# Designing an antibody Fv against a DUF1488 protein

The target was a DUF1488 domain-containing protein from Gammaproteobacteria. Its site centred on the end of a helix and the following loop, beside a turn between two strands.

Target sequence: MISFPRLECWNPTTNVATVAADVDKNRVLCRISLKILRDQFGASEKKPMQFVVQHRTEIQDAARKLIENSVFEKDGSVLIRACDFTDSKPGQT

Starting Fv: VH: QVQLVQSGAEVKKPGASVKVSCKASGYTFTKYSMNWVRQAPGQGLEWMGEINTGYDKEYYDEKFQGRVTMTRDTSISTAYMELSRLRSDDTAVYYCARALNKLYGSMDYWGQGTTVTVSS VL: DIQMTQSPSFLSASVGDRVTITCRASQSSKLGLAWYQQKPEKAPKRLIYKASNLESGVPSRFSGSGSGTEFTLTISSLQPEDFATYYCQQKYLTTYTFGQGTKLEIK

Modelled complex:
Amino acid sequence: MISFPRLECWNPTTNVATVAADVDKNRVLCRISLKILRDQFGASEKKPMQFVVQHRTEIQDAARKLIENSVFEKDGSVLIRACDFTDSKPGQT
Amino acid sequence: QVQLVQSGAEVKKPGASVKVSCKASGYTFTKYSMNWVRQAPGQGLEWMGEINTGYDKEYYDEKFQGRVTMTRDTSISTAYMELSRLRSDDTAVYYCARALNKLYGSMDYWGQGTTVTVSS
Amino acid sequence: DIQMTQSPSFLSASVGDRVTITCRASQSSKLGLAWYQQKPEKAPKRLIYKASNLESGVPSRFSGSGSGTEFTLTISSLQPEDFATYYCQQKYLTTYTFGQGTKLEIK
Repeated sequence: MISFPRLECWNPTTNVATVAADVDKNRVLCRISLKILRDQFGASEKKPMQFVVQHRTEIQDAARKLIENSVFEKDGSVLIRACDFTDSKPGQT
Repeated sequence: QVQLVQSGAEVKKPGASVKVSCKASGYTFTKYSMNWVRQAPGQGLEWMGEINTGYDKEYYDEKFQGRVTMTRDTSISTAYMELSRLRSDDTAVYYCARALNKLYGSMDYWGQGTTVTVSS
Repeated sequence: DIQMTQSPSFLSASVGDRVTITCRASQSSKLGLAWYQQKPEKAPKRLIYKASNLESGVPSRFSGSGSGTEFTLTISSLQPEDFATYYCQQKYLTTYTFGQGTKLEIK
């Protein structure tokens, strides 16, 4: 079971947003960079978390896809990339 | 008619490397991950790692971290496992086994096994 | 980190007996739990996936059940061809873990 509590934070040193997911009984951290937020949603550097909240559903859907396909980083986190917002069907890459 | 065919038996000296191949047929190669599982003589099954063939991401058991490399070539539907700095206790049968690329997968088809013997 | 404890390690039973093999996980996800049969010098064969789903072609005398941290494989009427070693396995996130195995001998 995958659920997304509304727990998000920003790391101003790395310019990365973290979105929490719960996979069964374990916390999984889902990360998206400012670059991706800017390129996908037009986010600004001044208030990037407003764009995370505004586009929460899209970010969570991208994270869910990665989790469901068992795609994790070595530390057990999920890294959302630009390609995770596009359909991965054959012939669309 | 899913089939996983592994490369032949290998005899190696301590300190060498071995690379085992696993050629898949009968299914969409990138829809399933490839796992590598070994079994020393008289022992149980030991998971070594998995490669997600679609995303080209690999995950290794900590015991093998730094010694194992798992790769794949989607053009020939083949997965590879290379184990370096071999020791006598690496003597085992090495299996490839596919699993659906999903959170709760398990291994539905297995290769025939490849015997690797490490001796002086 | 998931640890799998399988019991018993060795089981001797007669043809026609009902046998159970138990697998205990330190963390549980019934959706990732599978059972395998392995005969000497053969690759393992999946019997059950997602704790209770019987693989196609597996005799109905095999069944899986369990919840929480404890899961069982049951053979309702043991047959001579059931002589084998049985393994449970769980996948959690990216890690697969096998139980240590149960060698079943038929007397």

Binder residues are marked VH or VL, and numbering is sequential along each chain, not by an antibody scheme. All structures and binding effects were computed rather than measured.

## Round 1: VH Y55M/VL K91S

VH Y55 in CDR-H2 lay against target L66 and V71, while VL K91 in CDR-L3 hydrogen-bonded to target S70. Mutating both greatly reduced predicted binding, and the starting design was kept. The complex could not be modelled reliably, and either mutation may have been responsible.

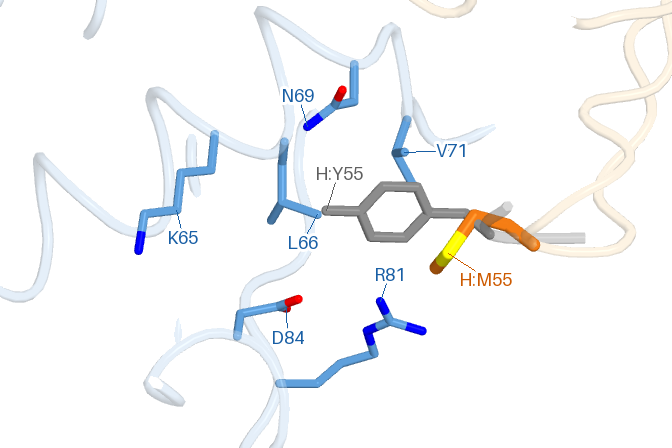
VH Y55M near target L66 and V71, with the old side chain gray, the new one orange and target residues blue. The close-ups each come from a single predicted structure, whose polar contacts are dashed; the text follows the consensus of the predictions, so the two can differ.

## Round 2: VH N52D/N101E

VH N52 hydrogen-bonded to the backbone of target N69, and VH N101 in CDR-H3 grazed target E68 and N69. Predicted binding fell sharply, so the pair was dropped. No dependable binding geometry emerged. Aspartate cannot donate a hydrogen bond as asparagine does, and target E68 may have repelled the added charge, but neither cause was isolated.

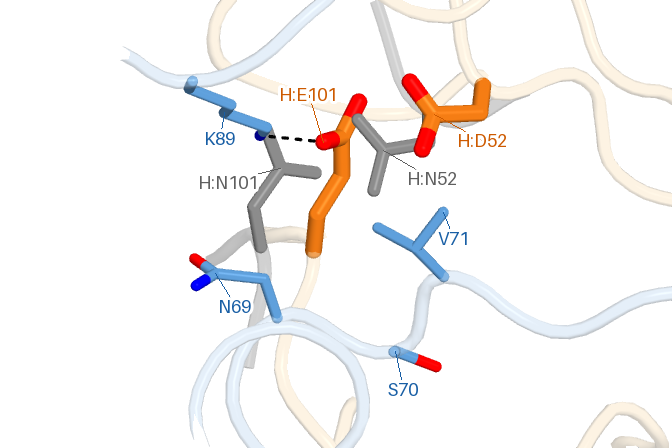
VH N52D/N101E with target N69, S70, V71 and K89.

## Round 3: VH K57V/N101G

VH K57 rested on target V71 and formed a salt bridge with target E73, whereas VH N101 made only glancing contact. The pair reduced predicted binding and was discarded. Valine had no lasting contact, and glycine only skimmed the target. The lost salt bridge was a plausible cause, though glycine may also have loosened CDR-H3.

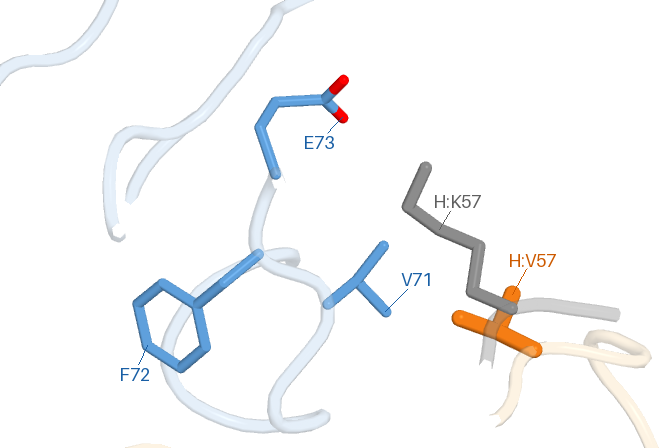
VH K57V with target V71, F72 and E73.

## Round 4: VH Y59E

VH Y59 in CDR-H2 leaned on target F72 and hydrogen-bonded to its backbone. With glutamate, predicted binding was greatly reduced, and tyrosine stayed. The Fv could not be placed with confidence, perhaps because glutamate offered neither the ring nor the hydroxyl donor.

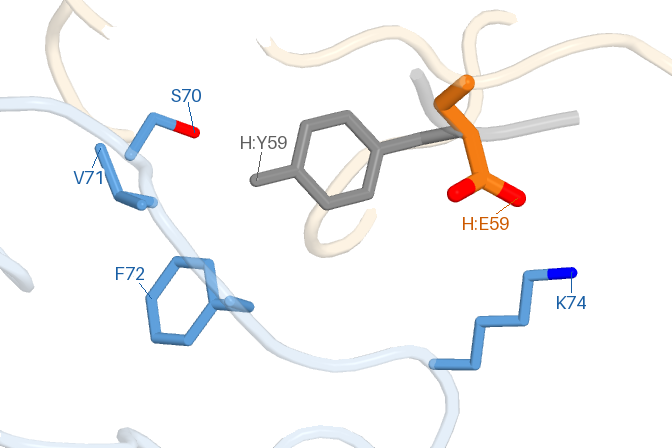
VH Y59E with target S70, V71, F72 and K74.

## Round 5: VL L93F

VL L93 in CDR-L3 sat against target V23 and F72. Phenylalanine improved predicted binding, giving a new best design so far. The ring met target N26, V28 and F72, and probably covered this largely hydrophobic patch more fully. Elsewhere, VH K102 lost its hydrogen bond to target N69, and VL Y92 its packing against target N26.

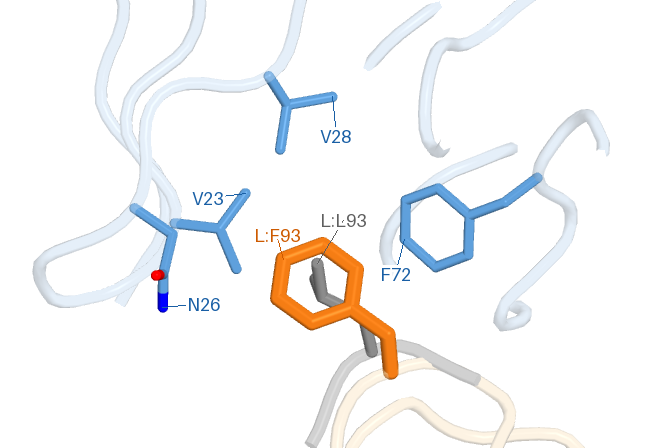
VL L93F with target V23, N26, V28 and F72.

## Round 6: VL S52T

VL S52 in CDR-L2 had no persistent target contact. Predicted binding was essentially unchanged by threonine, which was not adopted. It also stayed clear of the target, which likely explained the indifference.

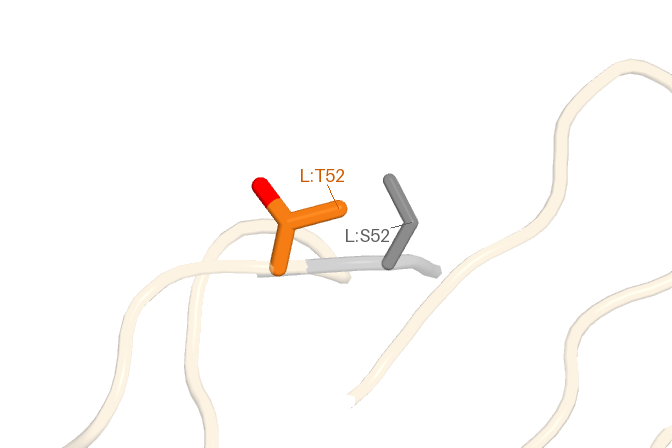
VL S52T, with no target residue close enough to draw.

## Round 7: VH G105S

VH G105 lay in CDR-H3 without steadily touching the target. Predicted binding improved, and serine was carried forward. It made no stable contact either, but VH K102 regained its hydrogen bond to target N69. Being less flexible than glycine, serine may have steadied the loop.

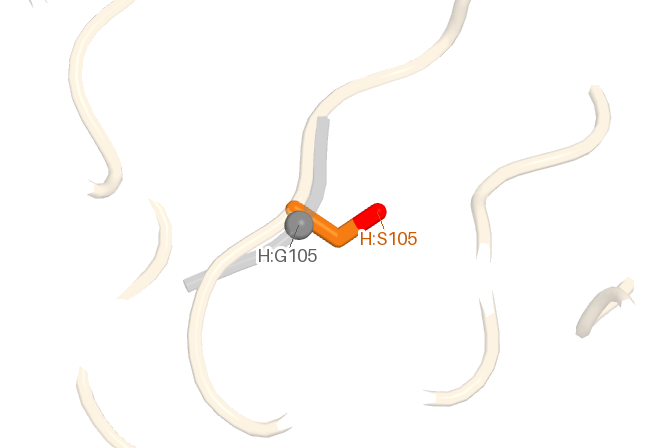
VH G105S, with no target residue in drawing range.

## Round 8: VH N101I

VH N101 only brushed target E68 and N69. Isoleucine improved predicted binding and joined the best design so far. It packed against target N69, suggesting that its β-branched shape suited the helix end. VH Y55 also gained packing against target N69, and VH Y59 a hydrogen bond to the target S70 backbone, while the VH K102 bond disappeared again.

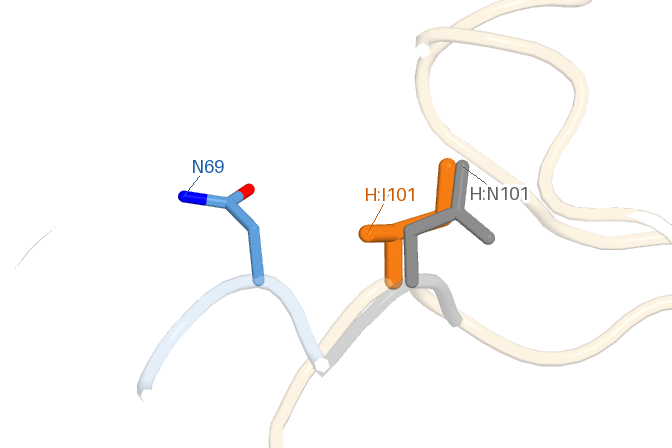
VH N101I beside target N69.

## Round 9: VL L31Y

VL L31 in CDR-L1 made no regular contact with the target. Tyrosine left predicted binding about the same and was not kept. It found no steady partner either. VH K57 came near the like-charged target R81, at no evident net cost.

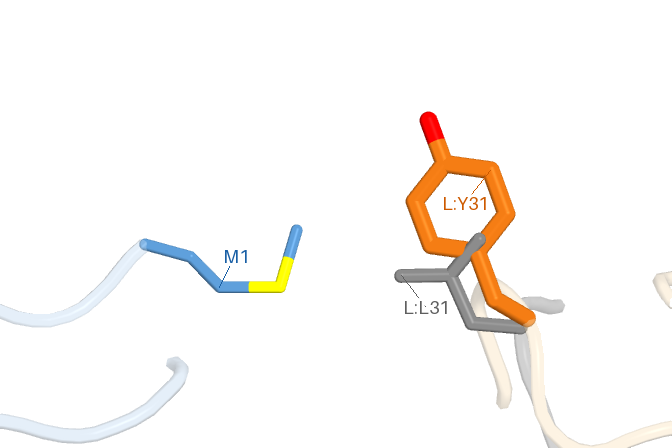
VL L31Y with target M1.

## Round 10: VH Y59K

By now VH Y59 hydrogen-bonded to the backbone of target S70 and F72. Lysine caused a large reduction in predicted binding and was rejected. It merely grazed target K74, although VH Y55 gained contact with target P90. Since both charges had fared badly here, the loss of tyrosine itself probably mattered most.

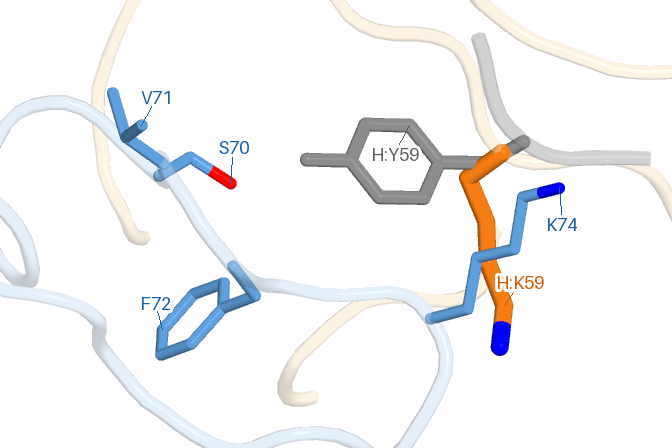
VH Y59K with target S70, V71, F72 and K74.

## Round 11: VL F93I

In the best design so far, VL F93 touched target V23, N26, V28 and F72. Predicted binding was reduced with isoleucine, so phenylalanine remained. Only the contact with target F72 survived, suggesting that the patch needed a broad ring as well as hydrophobicity.

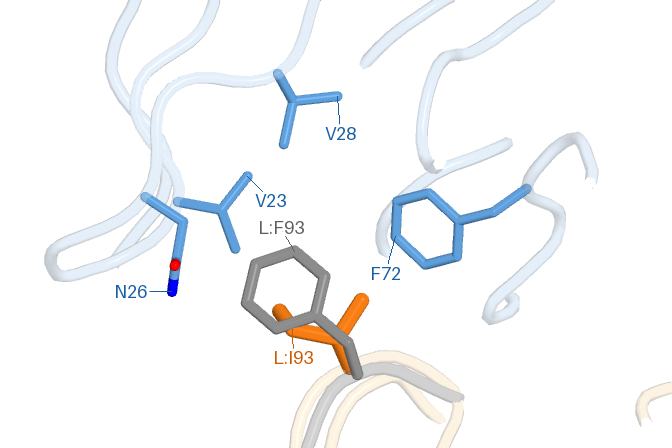
VL F93I with target V23, N26, V28 and F72.

## Round 12: VH Y104L

VH Y104 in CDR-H3 hydrogen-bonded to target D24. Leucine reduced predicted binding and was set aside. It held no steady contact, probably lacking the reach and hydroxyl to engage the carboxylate. VH Y59 also lost its bond to target S70 and VH L103 its contact with target I67, while VL F93 gained a backbone hydrogen bond to target S70.

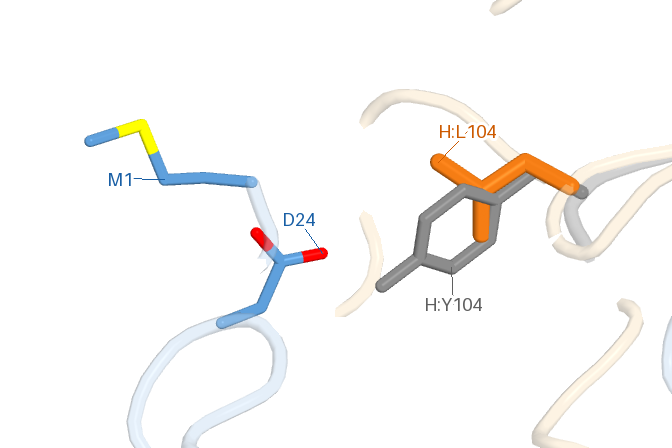
VH Y104L with target M1 and D24.

## Round 13: VH I101L/VL N53T

VH I101 pressed against target N69, while VL N53 in CDR-L2 had no consistent contact. Predicted binding dropped steeply, and neither mutation was retained. Leucine only skimmed target E68 and N69, and threonine stayed off the target. A poorer fit of leucine was plausible but not isolated, and the contacts hardly explained so large a loss.

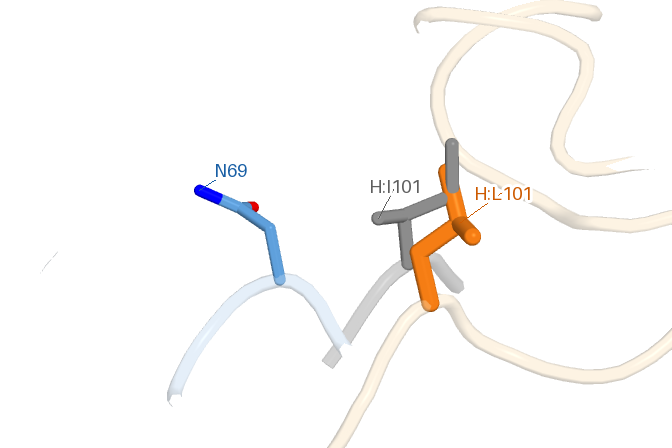
VH I101L beside target N69.

## Round 14: VH Y55F/VL T94N

VH Y55 lay across target L66, N69 and V71, and VL T94 touched target F72. Together the mutations left predicted binding roughly unchanged and were not taken forward. Phenylalanine preserved the ring contacts, asparagine traded its packing for hydrogen bonds with target S70, and VH K57 gained packing against target E73. The tyrosine hydroxyl seemed dispensable here, though opposing effects could have cancelled.

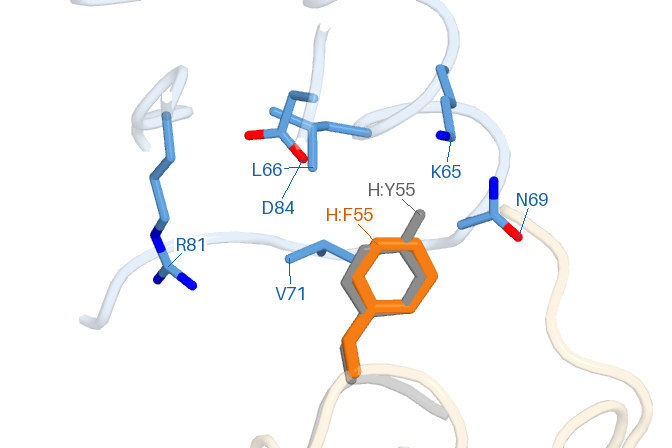
VH Y55F with target L66, N69 and V71.

## Round 15: VH G54F/E58T

Neither VH G54 nor VH E58, both in CDR-H2, had a steady target contact. Predicted binding improved, and both mutations were kept. Phenylalanine reached target loop residues S88, K89 and P90, while threonine made no lasting contact. VH T28 met target G91, VH T30 formed a backbone hydrogen bond with it, and VH Y55 hydrogen-bonded to target N69. The wider interface probably helped, but neither mutation was tested alone.

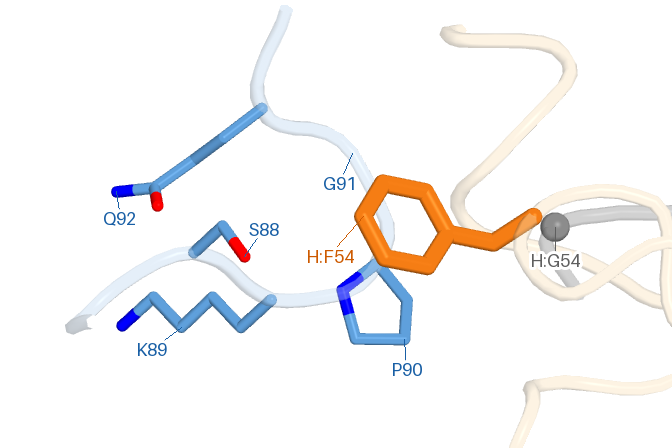
VH G54F with target S88 through Q92.

## The resulting design

The best design overall carried VH G54F/E58T/N101I/G105S and VL L93F. Its predicted binding was greatly improved over the start, and its interface was modelled with confidence.

Final Fv: VH: QVQLVQSGAEVKKPGASVKVSCKASGYTFTKYSMNWVRQAPGQGLEWMGEINTFYDKTYYDEKFQGRVTMTRDTSISTAYMELSRLRSDDTAVYYCARALIKLYSSMDYWGQGTTVTVSS VL: DIQMTQSPSFLSASVGDRVTITCRASQSSKLGLAWYQQKPEKAPKRLIYKASNLESGVPSRFSGSGSGTEFTLTISSLQPEDFATYYCQQKYFTTYTFGQGTKLEIK

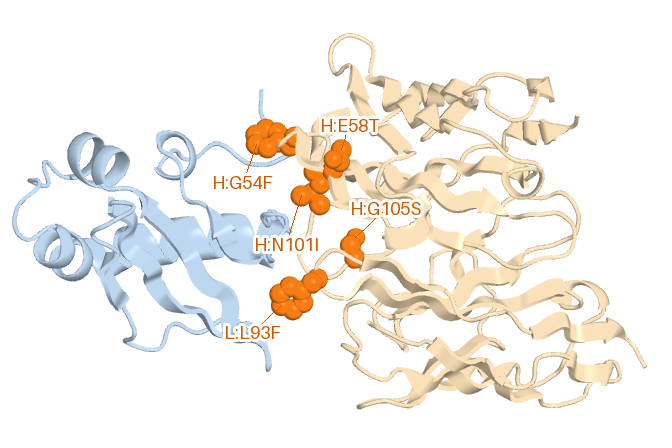
The final complex, with the target pale blue, the binder pale orange and side chains that differ from the start as orange spheres.

## What this target wants from a binder

The predictions favored a grip on target L66 through E73. Single mutations supported tyrosine at VH 59 for backbone hydrogen bonds, isoleucine at VH 101 against target N69, and phenylalanine at VL 93 between target F72 and the strands. They also favored tyrosine at VH 104 for target D24, and serine over glycine at VH 105.

Paired mutations gave less certain support for rings at VH 54 and 55, asparagine at VH 52, and lysines at VH 57 and VL 91. VH L103 contacted the helix end and target F72 but was never varied.

The predictions argued against charged residues at VH 59, aliphatic replacements for the rings at VL 93 and VH 104 and, more tentatively, acidic residues near target E68 and N69. Mutations at the peripheral VL 31 and 52 brought no predicted gain.